The binder, a nanobody, covered a largely helical surface of a Roadblock/LAMTOR2 domain-containing protein. Stretches from both ends of the target chain formed this patch, placing aromatic and aliphatic side chains beside charged ones. All structures and binding effects described here were computed, and none was measured.

Target sequence: MASLQQYVENCGRWLDAVTLIISDNNGVEIASWGDKIEDLQLACAIFQSSVDNLGKLTIGKGKSLTLRFGSKILIQQNLNSIYATVVLPVDGSIGKVFTNFEKLEKDLKPLIDLISSREN

Starting nanobody: QVQLQESGGGLVQAGGSLRLSCAVSGITISDYIMYWYRQAPGKQRELVAIIFVLGPTNYADSAKGRFTISRDNTKNTVYLQMDNLKPEDTAVYYCNAKDSYSDYWGQGTQVTVSS

Structure prediction before any mutation:
Amino acid sequence: MASLQQYVENCGRWLDAVTLIISDNNGVEIASWGDKIEDLQLACAIFQSSVDNLGKLTIGKGKSLTLRFGSKILIQQNLNSIYATVVLPVDGSIGKVFTNFEKLEKDLKPLIDLISSREN
Amino acid sequence: QVQLQESGGGLVQAGGSLRLSCAVSGITISDYIMYWYRQAPGKQRELVAIIFVLGPTNYADSAKGRFTISRDNTKNTVYLQMDNLKPEDTAVYYCNAKDSYSDYWGQGTQVTVSS
Repeated sequence: MASLQQYVENCGRWLDAVTLIISDNNGVEIASWGDKIEDLQLACAIFQSSVDNLGKLTIGKGKSLTLRFGSKILIQQNLNSIYATVVLPVDGSIGKVFTNFEKLEKDLKPLIDLISSREN
Repeated sequence: QVQLQESGGGLVQAGGSLRLSCAVSGITISDYIMYWYRQAPGKQRELVAIIFVLGPTNYADSAKGRFTISRDNTKNTVYLQMDNLKPEDTAVYYCNAKDSYSDYWGQGTQVTVSS
């Protein structure tokens, strides 16, 4: 059985990401791959807080946040009980990440469920 | 009625190639993580290859560089191309489809590699 860690590494490479982090609803990292970026856990916490607060709006549930910095692009996605944080180089493909977020969810959910089942 | 039907197995000499097919009905394979497993007599079933919904693939160490998993979503079919076959590849090969709720298996196809 391929591990969640192996999938996250393969996924990060497939998306041409600098860093990929998968976290739970409490902001706790489940798996990550790529370059270590200082303070990225703060960005994960801010996104989770933003999703929680935006859930109070009548327009609907917050799904994604994209921030363009001088040297990097940060994309965060709410995948319904799990969260993905993708860091791309400044010339990376935002579109590739967005068009594939549903597939990412479909892969991650059974992998995470399987790990939880085995540990119980 | 979900059915996974493997085909393409048979007898082949060492160094040869085979292409296994897994024709699927009752589900749409593009929504599932697709697997190939194999089981030799007297051994535990072991993972051979994975193709994820997103597209990345993964292989057991014994298969890397020799086997290639692929899929054709228009034919709802998964493939395992097996090259440079060795006698230790002799096994029944099984196709498997998984999501968070479901775990579907095919009946298997026998691959026999003679020296």

Numbering is sequential along each chain, not by an antibody scheme.

## Variant 1: N58L

The binder's N58, in CDR2, only grazed target A2, Q6 and N10. The complex with the N58L variant was predicted to be less tight than the starting one. Leucine rested against target A2 and Q6, but this packing may not have repaid the loss of a polar amide near N10.

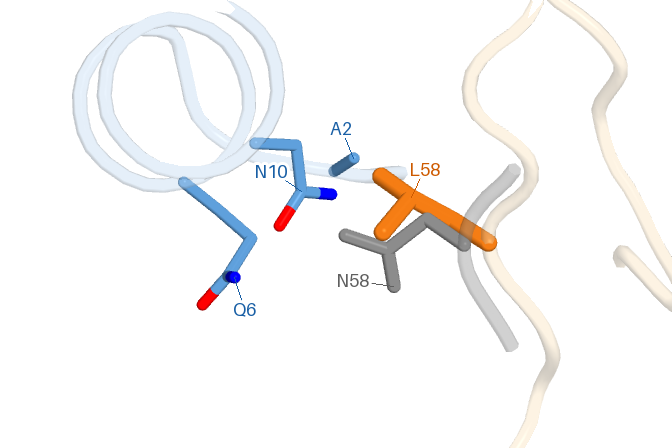
N58L beside target A2, Q6 and N10, with the old side chain gray, the new one orange and target residues blue. These views use one predicted model apiece and draw its polar contacts as dashes; a bond that most other predictions lack is treated as absent in the text.

## Variant 2: V53I

V53, in CDR2, lay against target K103, K106 and D107, its backbone hydrogen-bonded to D107. With V53I, the modelled binder appeared to bind about as tightly, and valine stayed. Isoleucine made the same contacts, so its extra carbon seemed to add little.

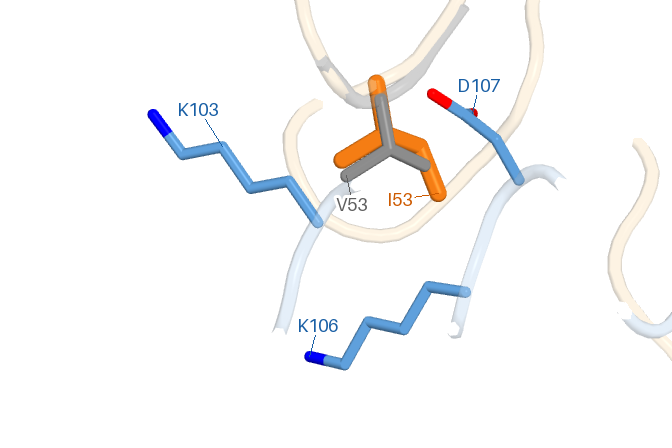
V53I with target K103, K106 and D107.

## Variant 3: P56V

P56, in CDR2, touched target N10 and W14. Given P56V, the binder was expected to bind more strongly, making this the best design so far. Valine also reached target Y7, and the binder's L54 gained contact with target L104. Removing proline's ring may have let the loop settle more closely.

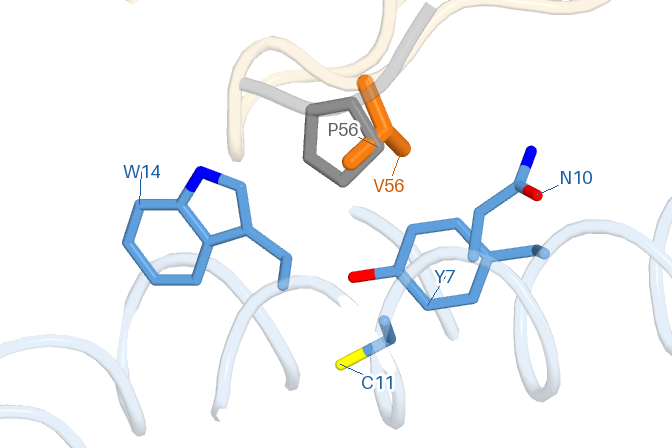
P56V among target Y7, N10, C11 and W14.

## Variant 4: V56T

The binder's new V56 sat against target Y7, N10 and W14. The V56T complex was computed to be less tight than that of the best design so far. The binder shifted, threonine kept only target Y7, and packing elsewhere on target M1, W14 and D107 was lost. Threonine matches valine in shape, so its hydroxyl probably suited this spot less than a methyl.

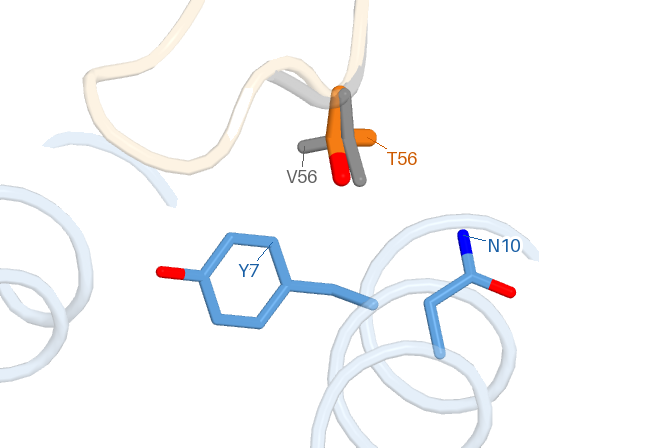
V56T near target Y7 and N10, with the old binder laid onto the new pose.

## Variant 5: I33N/L54F/N58M

I33, in CDR1, touched target D107 and P110. In CDR2, L54 nestled among target C11, W14, N100, K103 and L104, its backbone bonded to D107, while the binder's N58 brushed target M1 and Q6. With I33N/L54F/N58M, predicted binding appeared far weaker. No reliable arrangement emerged. Crowding by phenylalanine was plausible, but the replacements could not be judged separately.

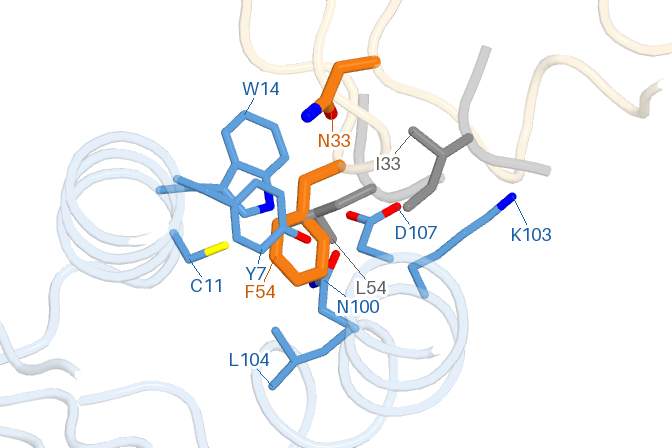
L54F and I33N with target residues including W14, K103, L104 and D107.

## Variant 6: L54Y

Here the binder's L54, enclosed by target side chains including W14 and L104, changed alone. Carrying L54Y, the binder was expected to bind far less strongly. It could not be placed with confidence, perhaps because tyrosine's rigid ring was too large for the space leucine had filled.

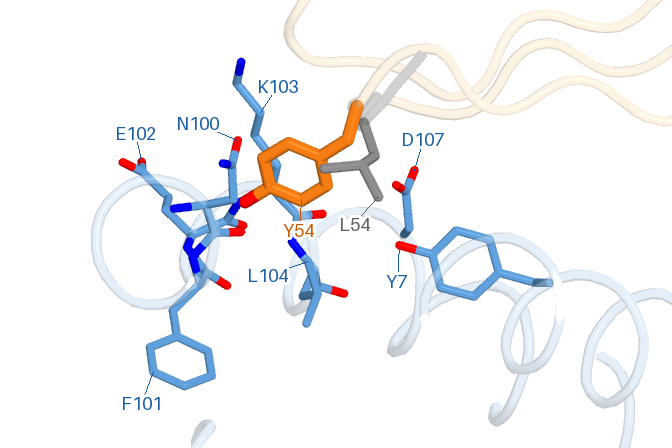
L54Y laid onto the earlier design's pose, near target Y7, N100, K103, L104 and D107.

## Variant 7: F52H

F52, in CDR2, pressed against target Y7, D107 and L111. The F52H complex was predicted to be far less tight. Its geometry was uncertain, but the smaller, more polar histidine was likely a poor partner for the target's tyrosine and leucine.

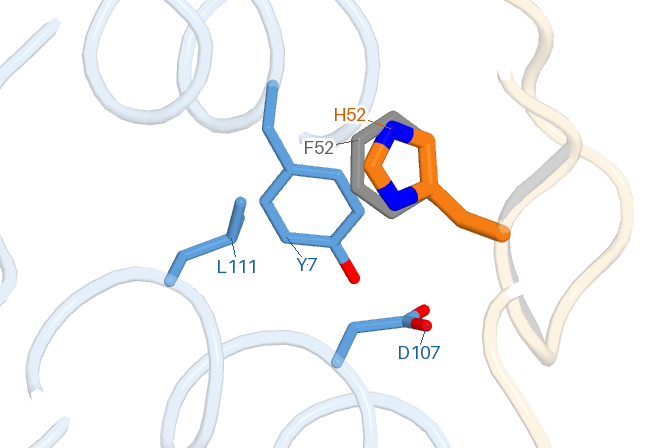
F52H laid onto the earlier design's pose, beside target Y7, D107 and L111.

## Variant 8: N58R

The binder's N58 had only glancing contact with target M1 and Q6. With N58R, the modelled binder appeared to hold the target far less tightly. No dependable pose was found. Even this lightly engaged position may have been unable to accommodate arginine's length or charge.

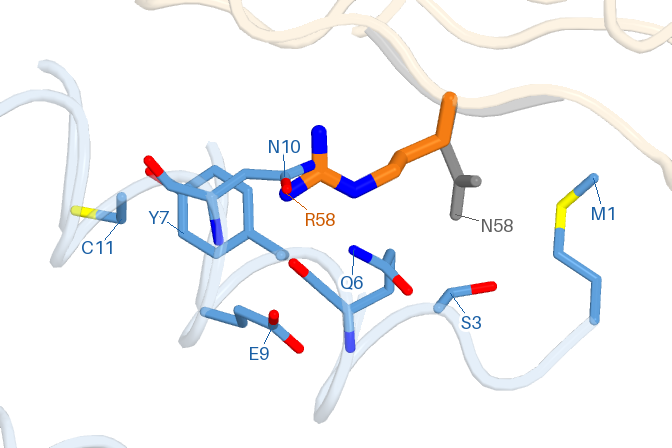
N58R laid onto the earlier design's pose, near target M1, Q6, Y7 and N10.

## Variant 9: N58S

The same asparagine, skimming target M1 and Q6, next became serine. After N58S, the binder was expected to bind about as strongly, so asparagine remained. Serine grazed target M1 and A2, apparently trading one weak contact for another.

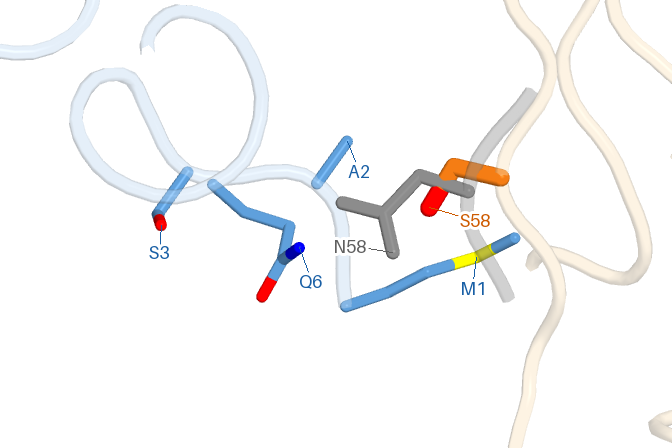
N58S with target M1, A2, S3 and Q6.

## Variant 10: I50A

I50, in CDR2, scarcely reached target M1. The I50A complex was computed to be tighter, and the replacement joined P56V in the best design so far. Alanine only brushed target A2, but the binder's N58 gained a hydrogen bond to target N10. Trimming the side chain may have given that neighbour room to reposition.

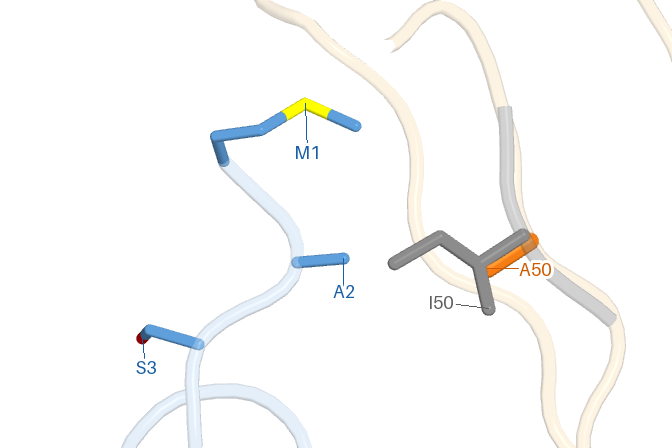
I50A beside target M1, A2 and S3.

## Variant 11: I33P/L54T/V56Q

The binder's I33 met target D107 and P110, its L54 filled the space by target W14 and L104, and its V56 touched target Y7, N10 and W14. With I33P/L54T/V56Q, predicted binding appeared far weaker.

In a shifted pose, threonine touched target Y7 and K103, and glutamine hydrogen-bonded to target N10 and the Y7 backbone. Proline made little contact, however, and the binder's T57 and N58 lost their bonds to target N10. The losses presumably outweighed the gains.

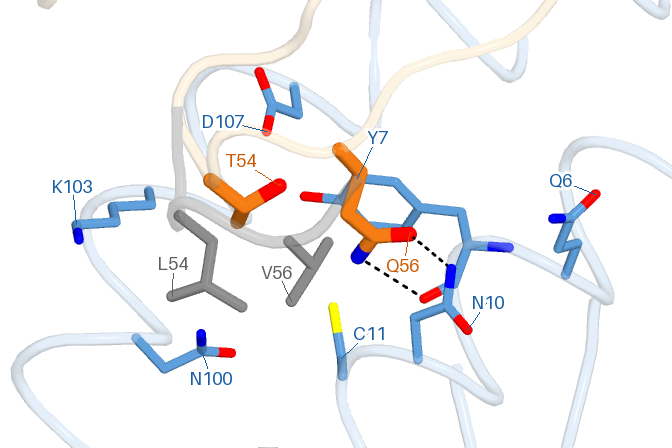
L54T and V56Q with target residues including Y7, N10, K103 and D107.

## Variant 12: F52L/L54I/S100A

The binder's F52 lay on target Y7, D107 and L111, and its L54 reached target W14 and L104. S100, in CDR3, skimmed target K109, P110 and D113. Given F52L/L54I/S100A, the binder was expected to bind far less strongly. Its placement was unresolved. Both CDR2 replacements stayed hydrophobic, suggesting that shape mattered too, though neither was tested alone.

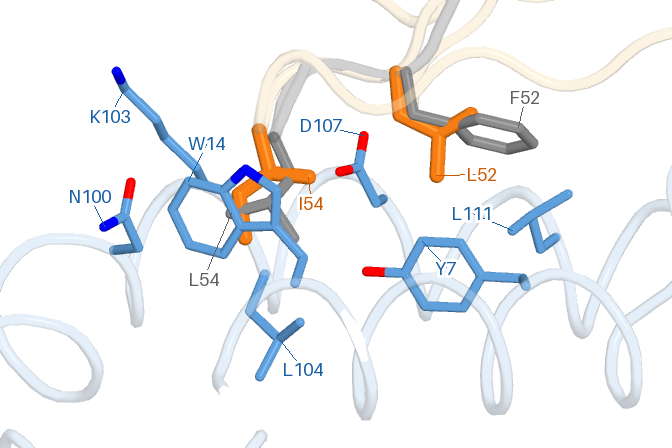
L54I and F52L with target residues including Y7, W14, L104 and L111.

## Variant 13: L54T

The binder's L54 still contacted target C11, W14, N100, K103 and L104. The complex with L54T alone was predicted to be far less tight. No trustworthy contacts could be assigned; threonine was probably too short and polar to reproduce leucine's packing in this loop.

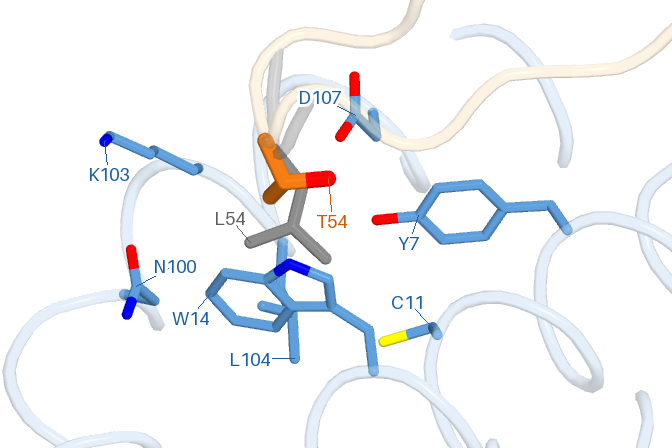
L54T laid onto the earlier design's pose, near target C11, W14, K103 and L104.

## Variant 14: V53A/D99T/S100E

The binder's V53 leaned on target K103, K106 and D107, while D99 and S100, in CDR3, lightly touched the area around target P110. With V53A/D99T/S100E, the modelled binder appeared to bind far less tightly. Alanine kept only the backbone bond to target D107, neither new CDR3 residue made lasting contact, and the binder's L54 lost target L104. Reduced CDR2 packing was a plausible cause, although the CDR3 replacements may have contributed.

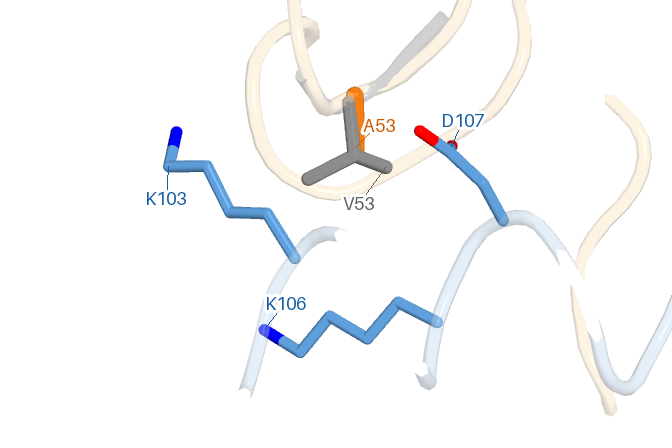
V53A with target K103, K106 and D107.

## Variant 15: L54T/V56Q/N58L

The binder's L54 and V56 covered the target around Y7, W14 and L104, and its N58 touched target A2 and Q6 and bonded to N10. With L54T/V56Q/N58L added, the binder was expected to bind more strongly, and this became the best design so far.

The pose shifted. Threonine hydrogen-bonded to target Y7 and D107, glutamine bonded to target N10 and the Y7 backbone, and leucine lay against target M1, A2 and L114. The binder's T57 exchanged its bond to target N10 for a backbone pairing with M1. Its F52 moved from target Y7 to M1, and its L47 reached target L114.

L54T and N58L had each lowered predicted binding alone in earlier designs, so the replacements probably worked together to support a different fit.

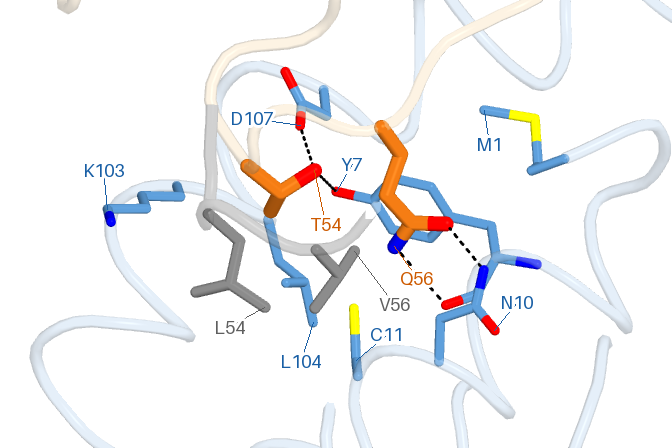
L54T and V56Q with target residues including M1, Y7, N10 and D107.

## Variant 16: I33R

The binder's I33 now rested only on target P110. The I33R complex was computed to be far less tight than that of the best design so far. No convincing pose emerged. A long, charged side chain likely fitted poorly against the proline ring, with target K106 nearby.

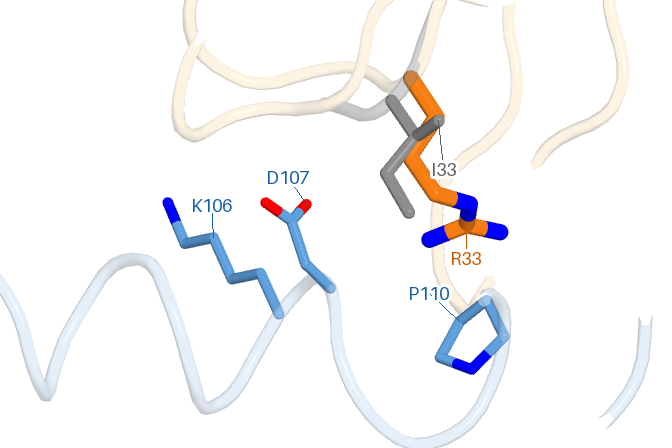
I33R with target K106, D107 and P110.

## Variant 17: T54A/Q56P/L58N

The binder's T54 and Q56 supplied hydrogen bonds to target Y7, N10 and D107, and its L58 touched target M1, A2 and L114. With T54A/Q56P/L58N, predicted binding appeared far weaker. The binder could not be positioned reliably. Positions 56 and 58 had regained their starting residues, but alanine at 54 offered neither leucine's bulk nor threonine's hydroxyl, perhaps leaving both fits unsupported.

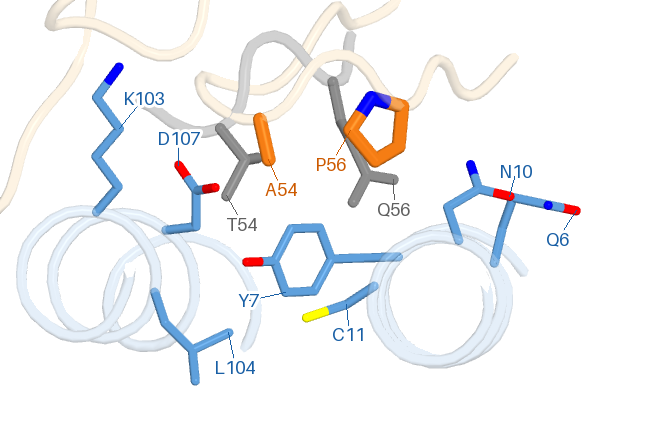
T54A and Q56P with target residues including Y7, N10, K103 and D107.

## What the predictions favored

The best design overall carried I50A/L54T/P56Q/N58L and was predicted to bind far more tightly than the start, with a confidently modelled interface.

Final sequence: QVQLQESGGGLVQAGGSLRLSCAVSGITISDYIMYWYRQAPGKQRELVAAIFVTGQTLYADSAKGRFTISRDNTKNTVYLQMDNLKPEDTAVYYCNAKDSYSDYWGQGTQVTVSS

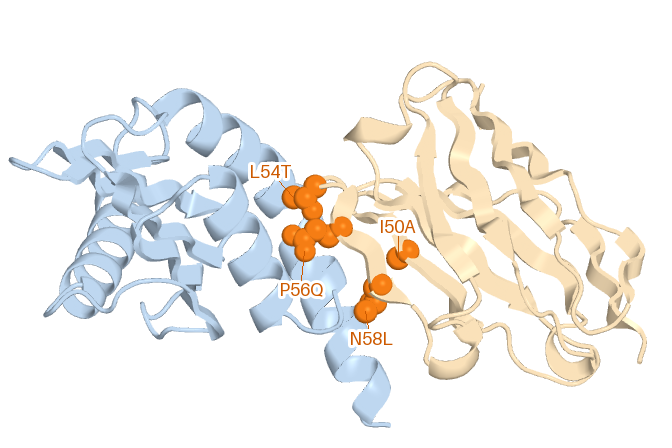
The whole final complex, with the target pale blue, the binder pale orange and side chains that differ from the start as orange spheres.

The predictions favored an interface carried by CDR2, with phenylalanine at 52 against target L111, valine or isoleucine at 53, and backbone bonds from 53 and 54 to target D107. A small residue suited position 50. In CDR1, I33 covered target P110, and the binder's D31, never varied, formed a salt bridge with target K106.

Binder positions 54, 56 and 58 were best chosen as a set. Leucine, valine and a small polar residue suited one pose, while hydrogen-bonding threonine and glutamine with a hydrophobic leucine suited the preferred one. The predictions disfavored adopting only part of that set, as well as aromatic rings at 54, histidine at 52, and arginine at 33 or 58.